The target is a TonB C-terminal domain-containing protein from Sphaerotilaceae.

Target sequence: MFERNKGAIYALYNRALREDPSLQGKVVLELKIAPAGDVVGVRIVSSELHASELEGKLLARVRQFDFGAKDVEQMVVSWPVDFLPS

Starting antibody Fv, with its heavy chain (HC) and light chain (LC) each numbered sequentially: VH: EVQLVESGGGLVQPGGSLRLSCAASGFTVSSYDMNWVRQAPGKGLEWVSYIEDGSSSTYYADSVKGRFTISRDNAKNSLYLQMNSLRAEDTAVYYCARLTEYRSYSNSSFVMAYWGQGTLVTVSS VL: DIVMTQSPLSLPVTPGEPASISCRSSQSLLFQKFMILLDWYLQKPGQSPQLLIYLASKRASGVPDRFSGSGSGTDFTLKISRVEAEDVGVYYCMQNLKLFTFGQGTRLEIK

Here is the predicted structure of the unmutated complex.
């Protein structure tokens, strides 16, 4: 599910590192996914980033993801992301 | 249709100043990271400057830091490069380029997918 | 700073034959263990640069499948399986890990 979209998350991280090379840590996102596969809710459950600008961009980008139609009602899923030091 | 048109190039003496413009159409300039890339006559490409979407964060190659300033004017949908204390080695064609997110299956990268036609700056006595 | 070094700098080829261009970075371009932040651009005579390859191996839209990119870490290759006259121009690799740095360019010519 998340593998197809993780590159977009890390591309935003790479951009953020240009301003603050010290950014790193774990973030847990919670997504609400409609039966049509569109994201209808996203929030940060926890974050080690301490970087509100990057966190805002992550939320906005994840709202644009499409997971494809499902034969189920709305899903609530957890997505742990690890931003590794470079 | 995405289009980028550079202007403002010309002949200038060493120590002089020049402002380049890049008029954007088919997209909102503040929604994308924007770059200047230059190419000296008969030479390769050199990245010069970059401004982030939605913010004032700016970045410069070491060769131009302190002399060049990138900016944009959202009302005119345009990108600018203010070049001061010009040197002979700044002689080049200057391109503006838009960073665009390209996705491939599980990956994503921001690439310079759209380029203008360039404007020539000649710094000569 | 990341230095990008291309070889050869001049590449004369016979039409219909394969071509191979090497690019080396002074440090690894592998990001987060899976993203290879290396792009290839072509500048045809009298034209602005155009994107060919991104993420080391992914062809941009409209790029013919005779172009392929490969490599990881610090060593990268662009291959043209069968060179055509329209392929002449200067090929640049560019690192996309720490801002942007282009290689010196490889001029591909028909001999």
């Amino acid at each position: 599910m998340f593998e197809r979209n993780k590159g977009a998350i890390y591309a935003l991280y790479n951009r953020a590192l240009r301003e603050d090379p010290s950014l790193q840590g774990k973030v847990v996102l919670e997504l609400k996914i409609a039966p049509a596969g569109d994201v209808v809710g996203v929030r940060i459950v926890s974050s080690e980033l301490h970087a509100s600008e990057l966190e805002g961009k992550l939320l906005a980008r994840v709202r644009q993801f499409d997971f494809g139609a499902k034969d189920v009602e709305q899903m609530v899923v957890s997505w742990p992301v690890d931003f590794l030091p470079s | 249709e995405v289009q980028l048109v550079e202007s403002g190039g010309g002949l200038v003496q060493p120590g002089g100043s020049l402002r380049l413009s890049c008029a954007a159409s088919g997209f909102t300039v503040s929604s994308y990271d924007m770059n200047w890339v230059r190419q000296a006559p008969g030479k390769g490409l050199e990245w010069v400057s970059y401004i982030e979407d939605g913010s004032s964060s700016t970045y410069y190659a070491d060769s131009v830091k302190g002399r060049f300033t990138i900016s944009r004017d959202n009302a005119k949908n345009s990108l600018y490069l203010q070049m001061n204390s010009l040197r002979a080695e700044d002689t080049a064609v200057y391109y503006c380029a838009r960073l665009t997110e390209y996705r491939s299956y599980s990956n994503s990268s921001f690439v310079m997918a759209y380029w203008g036609q360039g404007t020539l700056v000649t710094v000569s006595s | 700073d990341i230095v990008m070094t291309q070889s050869p700098l001049s590449l004369p080829v016979t039409p219909g034959e394969p071509a191979s261009i090497s690019c080396r970075s002074s440090q690894s371009l592998l990001f987060q263990k899976f993203m290879i932040l290396l792009d290839w651009y072509l500048q045809k005579p009298g034209q602005s640069p155009q994107l060919l390859i991104y993420l080391a191996s992914k062809r941009a839209s409209g790029v013919p499948d005779r172009f392929s990119g490969s490599g990881s870490g610090t060593d990268f290759t662009l291959k043209i399986s069968r060179v055509e006259a329209e392929d002449v121009g200067v090929y640049y690799c560019m690192q996309n890990l720490k801002l942007f740095t282009f290689g010196q360019g490889t001029r591909l010519e028909i001999k």

All the structures and binding effects we discuss are predicted by computation, and none is measured.

## Mutant 1: HC 59 and 106, LC 99

We begin with HC Y59Q/S106D and LC L99F. HC Tyr59 rests against target Arg18 and Glu19, HC Ser106 forms a backbone hydrogen bond with target Gly7, and LC Leu99 leans on target Arg18.

The modelled interaction gets stronger, and this becomes our baseline, the design we build on. Both new HC residues only graze the target, while LC Phe99 keeps the arginine contact and HC Phe110 gains target Leu12. An aromatic ring may suit arginine's flat charged group, but we cannot separate the changes.

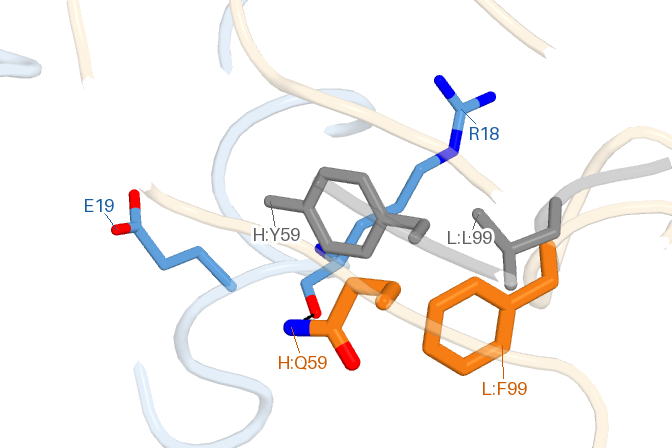
HC Y59Q and LC L99F beside target Arg18 and Glu19, with old side chains gray, new ones orange and target residues blue. Only one of the repeated predictions is pictured each time, with dashes for its possible hydrogen bonds; the text goes by what most predictions agree on, which may be fewer bonds.

## Mutant 2: HC 33, 105 and 109

Next comes HC D33K/Y105G/S109G. HC Asp33 forms a salt bridge with target Arg15, HC Tyr105 lies against target Arg4, and HC Ser109 brushes target Ala11.

This is predicted to diminish binding sharply, so the baseline stands. The pose shifts, HC Lys33 sits near the like charge of target Lys57, and the glycines contribute little contact. Charge repulsion and a looser CDR-H3 are both plausible causes.

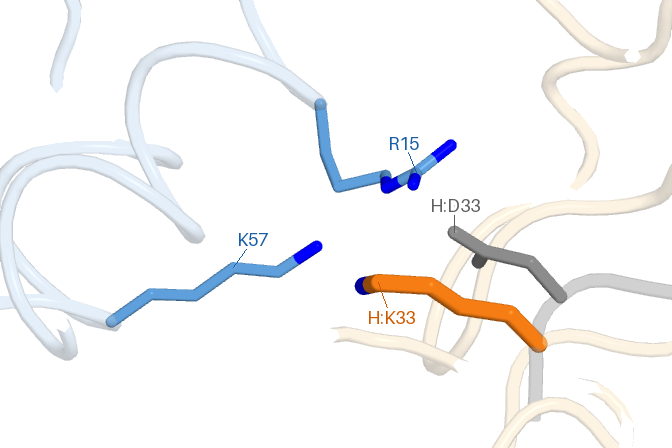
HC D33K with target Arg15 and Lys57.

## Mutant 3: LC 31 and 100

Now consider LC F31D/F100E. LC Phe31, in CDR-L1, nestles against target Tyr10, Tyr13, Asn14 and Leu17, while LC Phe100 touches target Arg18.

The modelled interaction gets much weaker, and we drop both changes. No reliable pose emerges, so we have no new contacts to read. A carboxylate is probably a poor substitute for a ring on that largely hydrophobic patch.

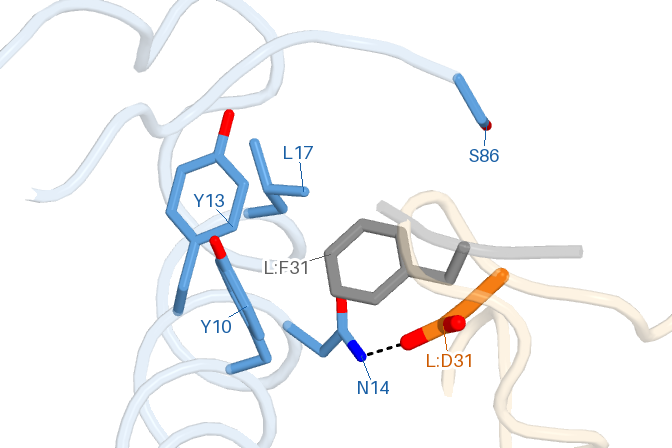
LC F31D with target Tyr10, Tyr13, Asn14 and Leu17.

## Mutant 4: HC 53 and LC 31

Here HC D53W accompanies LC F31Q. HC Asp53 pairs with target Arg15 and Lys57, and LC Phe31 covers the tyrosine patch we just met.

Predicted binding falls steeply, and the baseline stays. The model cannot place the antibody with confidence. Glutamine may be too polar for the patch, though exchanging an acid for bulky tryptophan could also hurt.

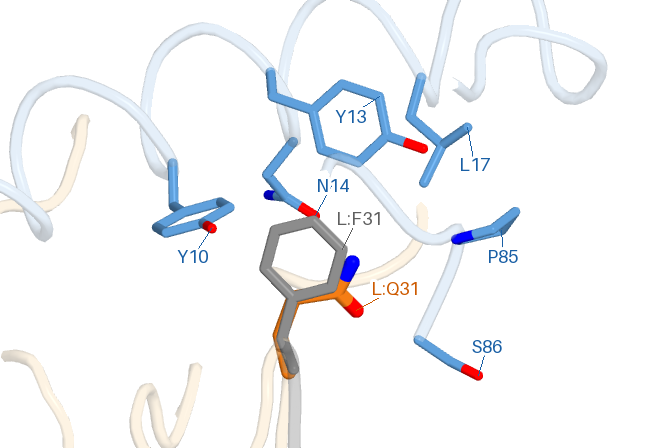
LC F31Q beside target Tyr10, Tyr13, Asn14 and Leu17.

## Mutant 5: HC 106 and 108, LC 31

Take HC D106N/S108L with LC F31L. HC Asp106 skims target Glu3 and Arg4, HC Ser108 sits against target Ala8, and LC Phe31 is on its patch.

Together they are predicted to diminish binding greatly, and none is kept. Again the pose is uncertain. Leucine may lack the broad face needed at LC 31, or crowd the target helix at HC 108.

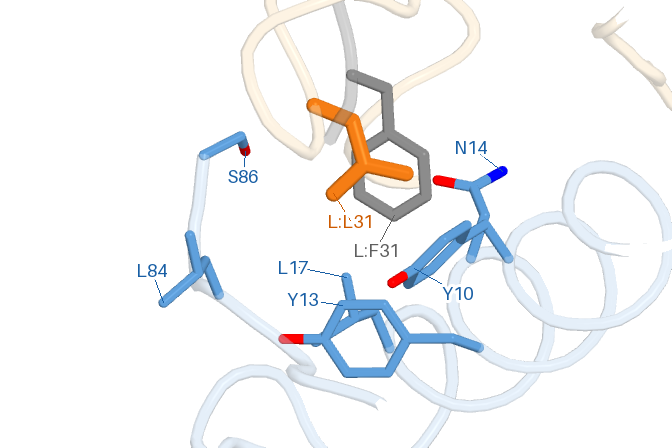
LC F31L with target Tyr10, Tyr13, Asn14 and Leu17.

## Mutant 6: HC 99 and 104

We turn to HC L99E/S104V in CDR-H3. HC Leu99 hardly reaches target Arg18, and HC Ser104 has no lasting target contact.

The pair is predicted to boost binding and joins the baseline. HC Glu99 makes a salt bridge with target Arg18, although LC Asn96 and Phe100 lose their contacts with that arginine. HC Val104 stays off the target, so the new charge pairing is the likelier explanation.

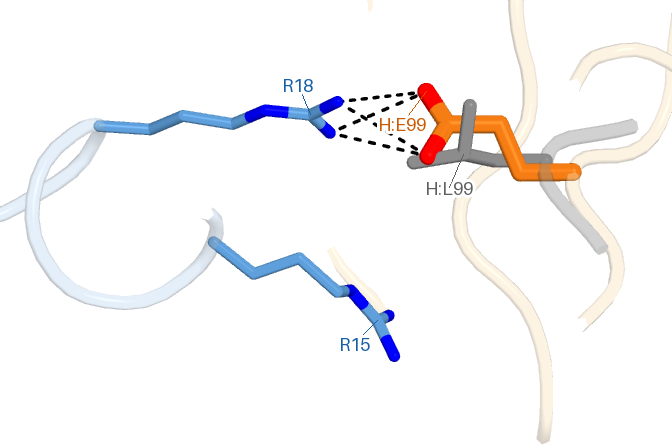
HC L99E with target Arg15 and Arg18.

## Mutant 7: HC 109

HC S109F is a single change, at a serine that only brushes target Ala11.

The modelled interaction strengthens, and we carry it forward. HC Phe109 settles onto target Ala11 and Asn14. Elsewhere, HC Arg103 gains a hydrogen bond to target Gln64, and LC Met35 meets target Gly7. Alanine leaves room on a helix surface, and the ring probably fills space that serine could not.

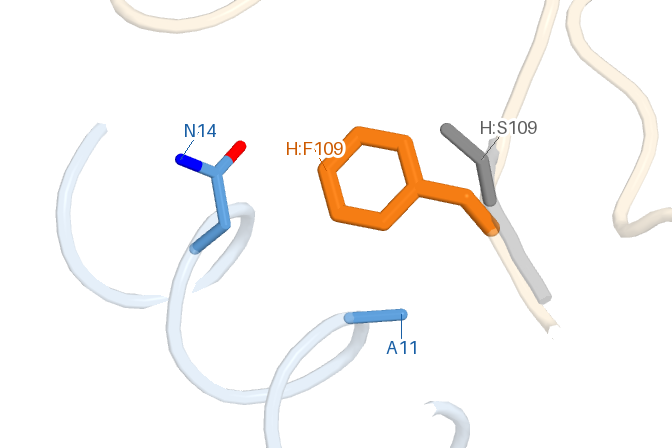
HC S109F with target Ala11 and Asn14.

## Mutant 8: HC 33 and LC 31

Now we combine HC D33N with LC F31L. HC Asp33 currently forms salt bridges with target Arg15 and Arg18, and LC Phe31 still covers the tyrosine patch.

The modelled interaction gets far weaker, leaving the baseline in place. There is no trustworthy pose. Asparagine keeps the shape of aspartate without its charge, but leucine at LC 31 also appeared in mutant 5, so either could be responsible.

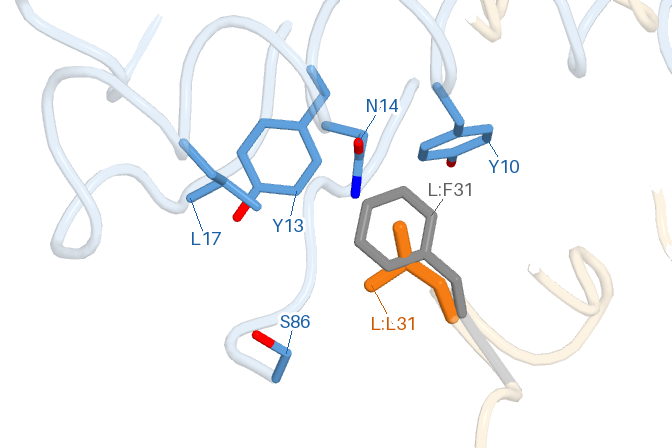
LC F31L, laid onto the earlier design's pose, with target Tyr10, Tyr13, Asn14 and Leu17.

## Mutant 9: HC 53 and 104

What about HC D53R/V104S? By now HC Asp53 only grazes target Arg15 and Lys57, and HC Val104 makes no steady contact.

This is predicted to boost binding, giving us a new baseline. The local contacts do not explain it: HC Arg53 approaches the like charge of target Lys57, and the restored HC Ser104 stays clear.

Neighbouring rearrangements may matter more. Target Arg15 trades its salt bridge with HC Asp33 for one with HC Glu99 and gains contact with HC Phe109. HC Ser108 also forms a hydrogen bond to the backbone of target Ala8.

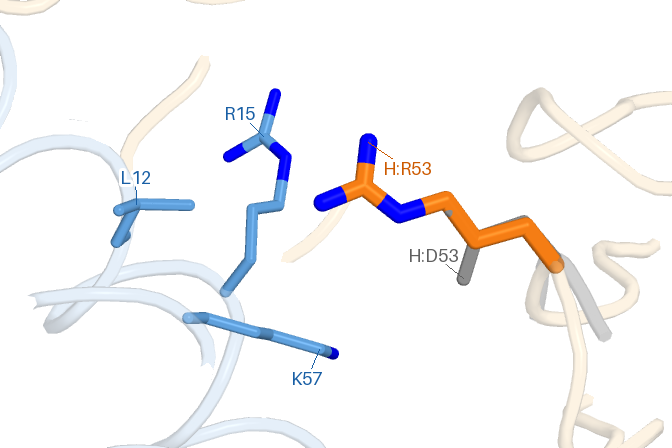
HC D53R with target Leu12, Arg15 and Lys57.

## Mutant 10: HC 99 and LC 96

Next we have HC E99M with LC N96S. HC Glu99 bridges target Arg15 and Arg18, and LC Asn96 forms a hydrogen bond with that same Arg15.

Predicted binding drops heavily, and we keep neither. No dependable pose is found. Methionine cannot balance the arginines' charge, and serine may be too short to reach, so the pair probably strips partners from a central basic site.

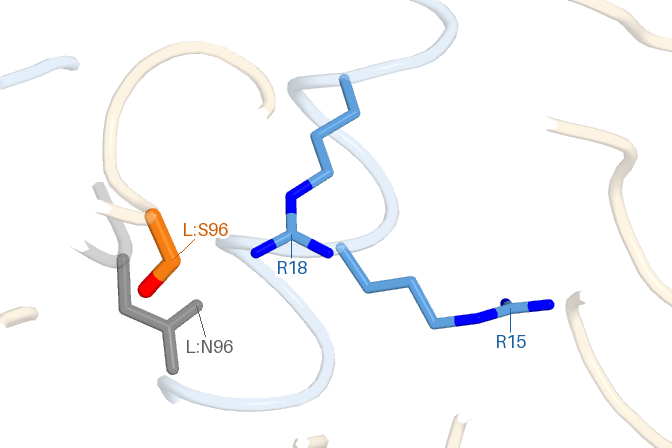
LC N96S with target Arg15 and Arg18.

## Mutant 11: LC 97

LC L97Y alters a CDR-L3 residue whose backbone makes a hydrogen bond to target Asn14.

The modelled interaction is essentially unchanged, so leucine stays. LC Tyr97 makes the same bond, which presumably depends little on the side chain.

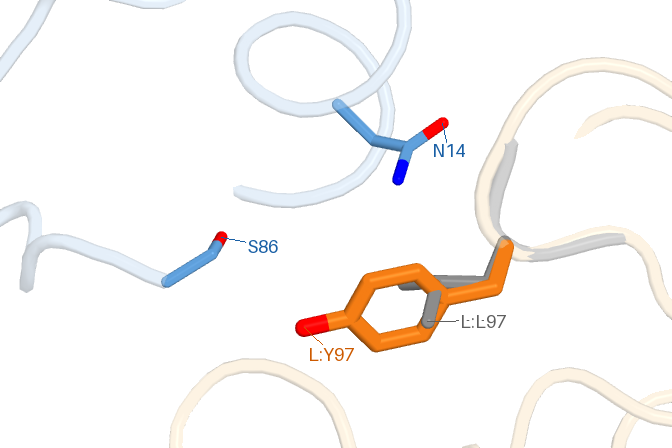
LC L97Y with target Asn14 and Ser86.

## Mutant 12: HC 110 and LC 99

Here we pair HC F110L with LC F99L. HC Phe110 lies across target Ala11, Leu12 and Arg15, and LC Phe99 rests on target Arg18.

These changes are predicted to diminish binding, and the baseline keeps both rings. HC Leu110 retains a backbone hydrogen bond to target Arg15 but no longer reaches target Leu12, while LC Leu99 still touches the arginine. HC Phe109 also loses target Arg15. The smaller side chains probably cover the helix less fully.

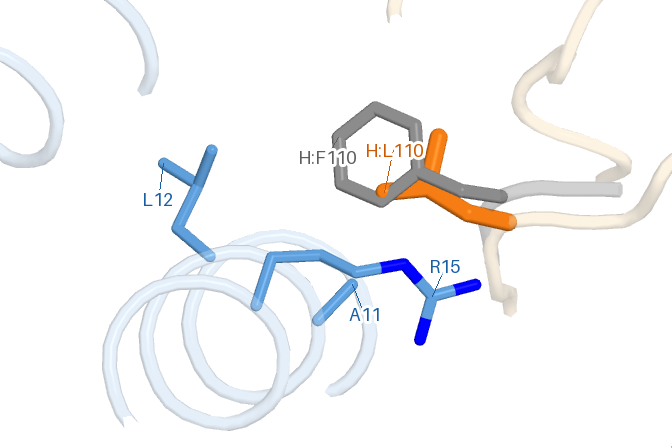
HC F110L with target Ala11, Leu12 and Arg15.

## Mutant 13: LC 37

With LC L37I, we change a residue in faint contact with target Asn14.

Predicted binding holds about level, and the baseline is unchanged. LC Ile37 has no steady contact, and a little packing is lost elsewhere. This position seems peripheral enough to accept either isomer.

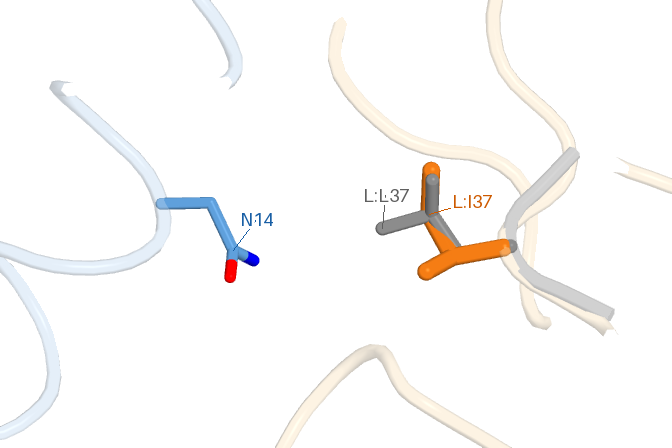
LC L37I near target Asn14.

## Mutant 14: LC 31 and 32

Consider LC F31S/Q32I. Next to LC Phe31 on the tyrosine patch, LC Gln32 touches target Tyr10, Tyr13 and Leu84, and forms a hydrogen bond with the Leu84 backbone.

The modelled interaction weakens dramatically, and we set the mutant aside. The antibody adopts another pose, with LC Ser31 off the target and LC Ile32 against target Leu17, Ser22, Gln24 and Pro85. This suggests that the original ring and amide together hold CDR-L1 in position.

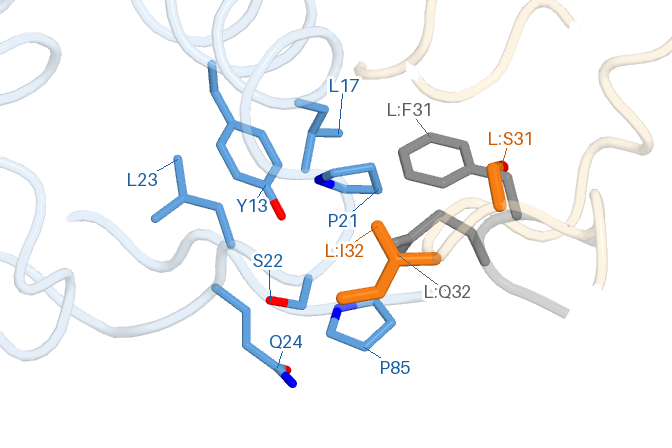
LC F31S/Q32I, with the old binder laid onto the new pose, near target Tyr13, Leu17, Ser22, Gln24 and Pro85.

## Mutant 15: HC 110, LC 32 and 99

Now HC F110E comes with LC Q32G/F99P. HC Phe110 covers target Ala11, Leu12 and Arg15, LC Gln32 holds target Leu84 and the tyrosines, and LC Phe99 meets target Arg18.

The combination is predicted to diminish binding severely, so it goes no further. The model gives no convincing pose. Lost packing in three loops is a likely cause, and glycine and proline may also disturb the loop shapes.

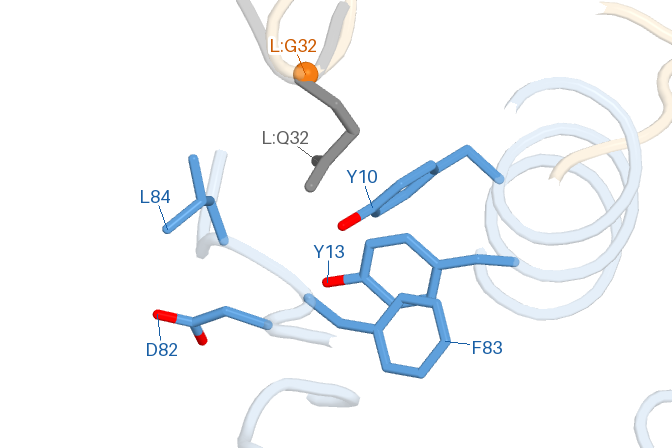
LC Q32G, laid onto the earlier design's pose, with target Tyr10, Tyr13 and Leu84.

## Mutant 16: HC 108 and 109

We move to HC S108T/F109M. HC Ser108 bonds to the backbone of target Ala8, and HC Phe109 lies on target Ala11, Asn14 and Arg15.

The modelled interaction stays about the same, and we retain the baseline. HC Thr108 packs against target Ala8 in place of the hydrogen bond, and HC Met109 keeps target Ala11 and Asn14. Hydrophobic bulk may matter more than aromaticity at HC 109.

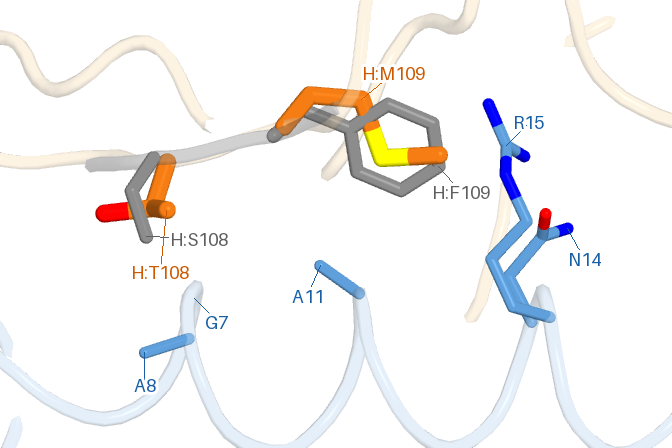
HC S108T/F109M with target Ala8, Ala11, Asn14 and Arg15.

## Mutant 17: HC 107

HC N107T replaces an asparagine that skims target Arg4 and Gly7.

Predicted binding hardly moves, and asparagine remains. HC Thr107 touches the same residues just as lightly, so this position probably contributes little with either side chain.

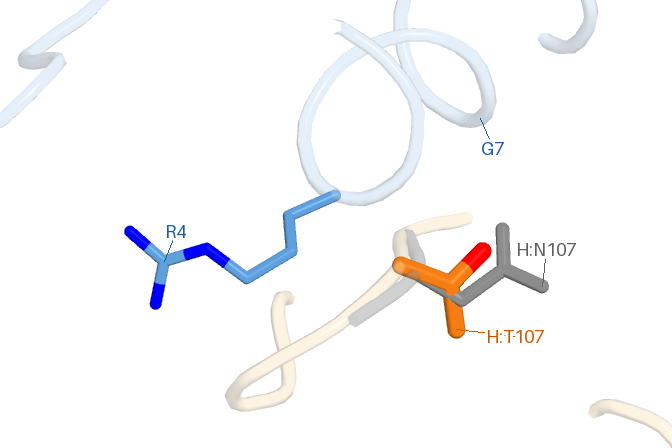
HC N107T with target Arg4 and Gly7.

## The resulting design

The best design overall is mutant 9, which carries HC D53R/Y59Q/L99E/S106D/S109F and LC L99F. Its interface is confidently modelled, and it is predicted to bind far more strongly than the start.

Its sequence: VH: EVQLVESGGGLVQPGGSLRLSCAASGFTVSSYDMNWVRQAPGKGLEWVSYIERGSSSTQYADSVKGRFTISRDNAKNSLYLQMNSLRAEDTAVYYCARETEYRSYDNSFFVMAYWGQGTLVTVSS VL: DIVMTQSPLSLPVTPGEPASISCRSSQSLLFQKFMILLDWYLQKPGQSPQLLIYLASKRASGVPDRFSGSGSGTDFTLKISRVEAEDVGVYYCMQNLKFFTFGQGTRLEIK

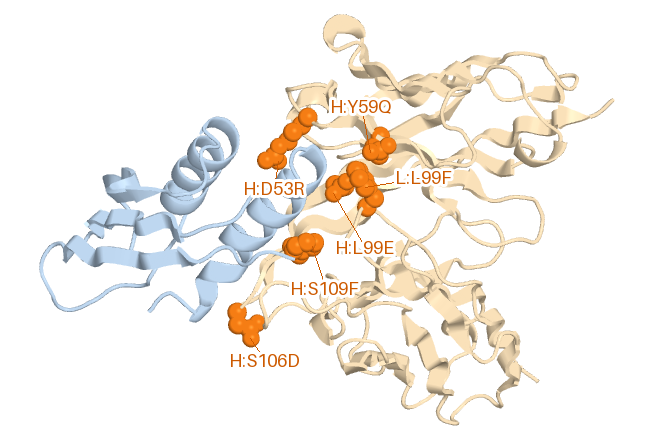
The whole final complex, with the target pale blue, the binder pale orange and side chains that differ from the start as orange spheres.

## What this target wants

The predictions favor acidic and polar partners for target Arg15 and Arg18, supplied by HC Glu99, HC Asp33 and LC Asn96, with LC Phe99 resting on Arg18. Further out, HC Glu52 and Glu101 pair with target Lys57 and Arg61.

They also favor large hydrophobic side chains over the helix around target Ala11. Phenylalanine at HC 109 is the one gain we can assign to a single change. Methionine looks comparable there alongside HC Thr108, while phenylalanine appears preferable at HC 110.

Around target Tyr10 and Tyr13, the models favor a ring at LC 31, beside LC Gln32 and its hydrogen bond to the target Leu84 backbone. Every mutant replacing LC Phe31 is predicted to bind far more weakly, though each carries other changes too.

The predictions therefore argue against shrinking these rings, making them polar, or removing the acids at HC 33 and 99. The substitutions tried at LC 37, LC 97 and HC 107 make little predicted difference.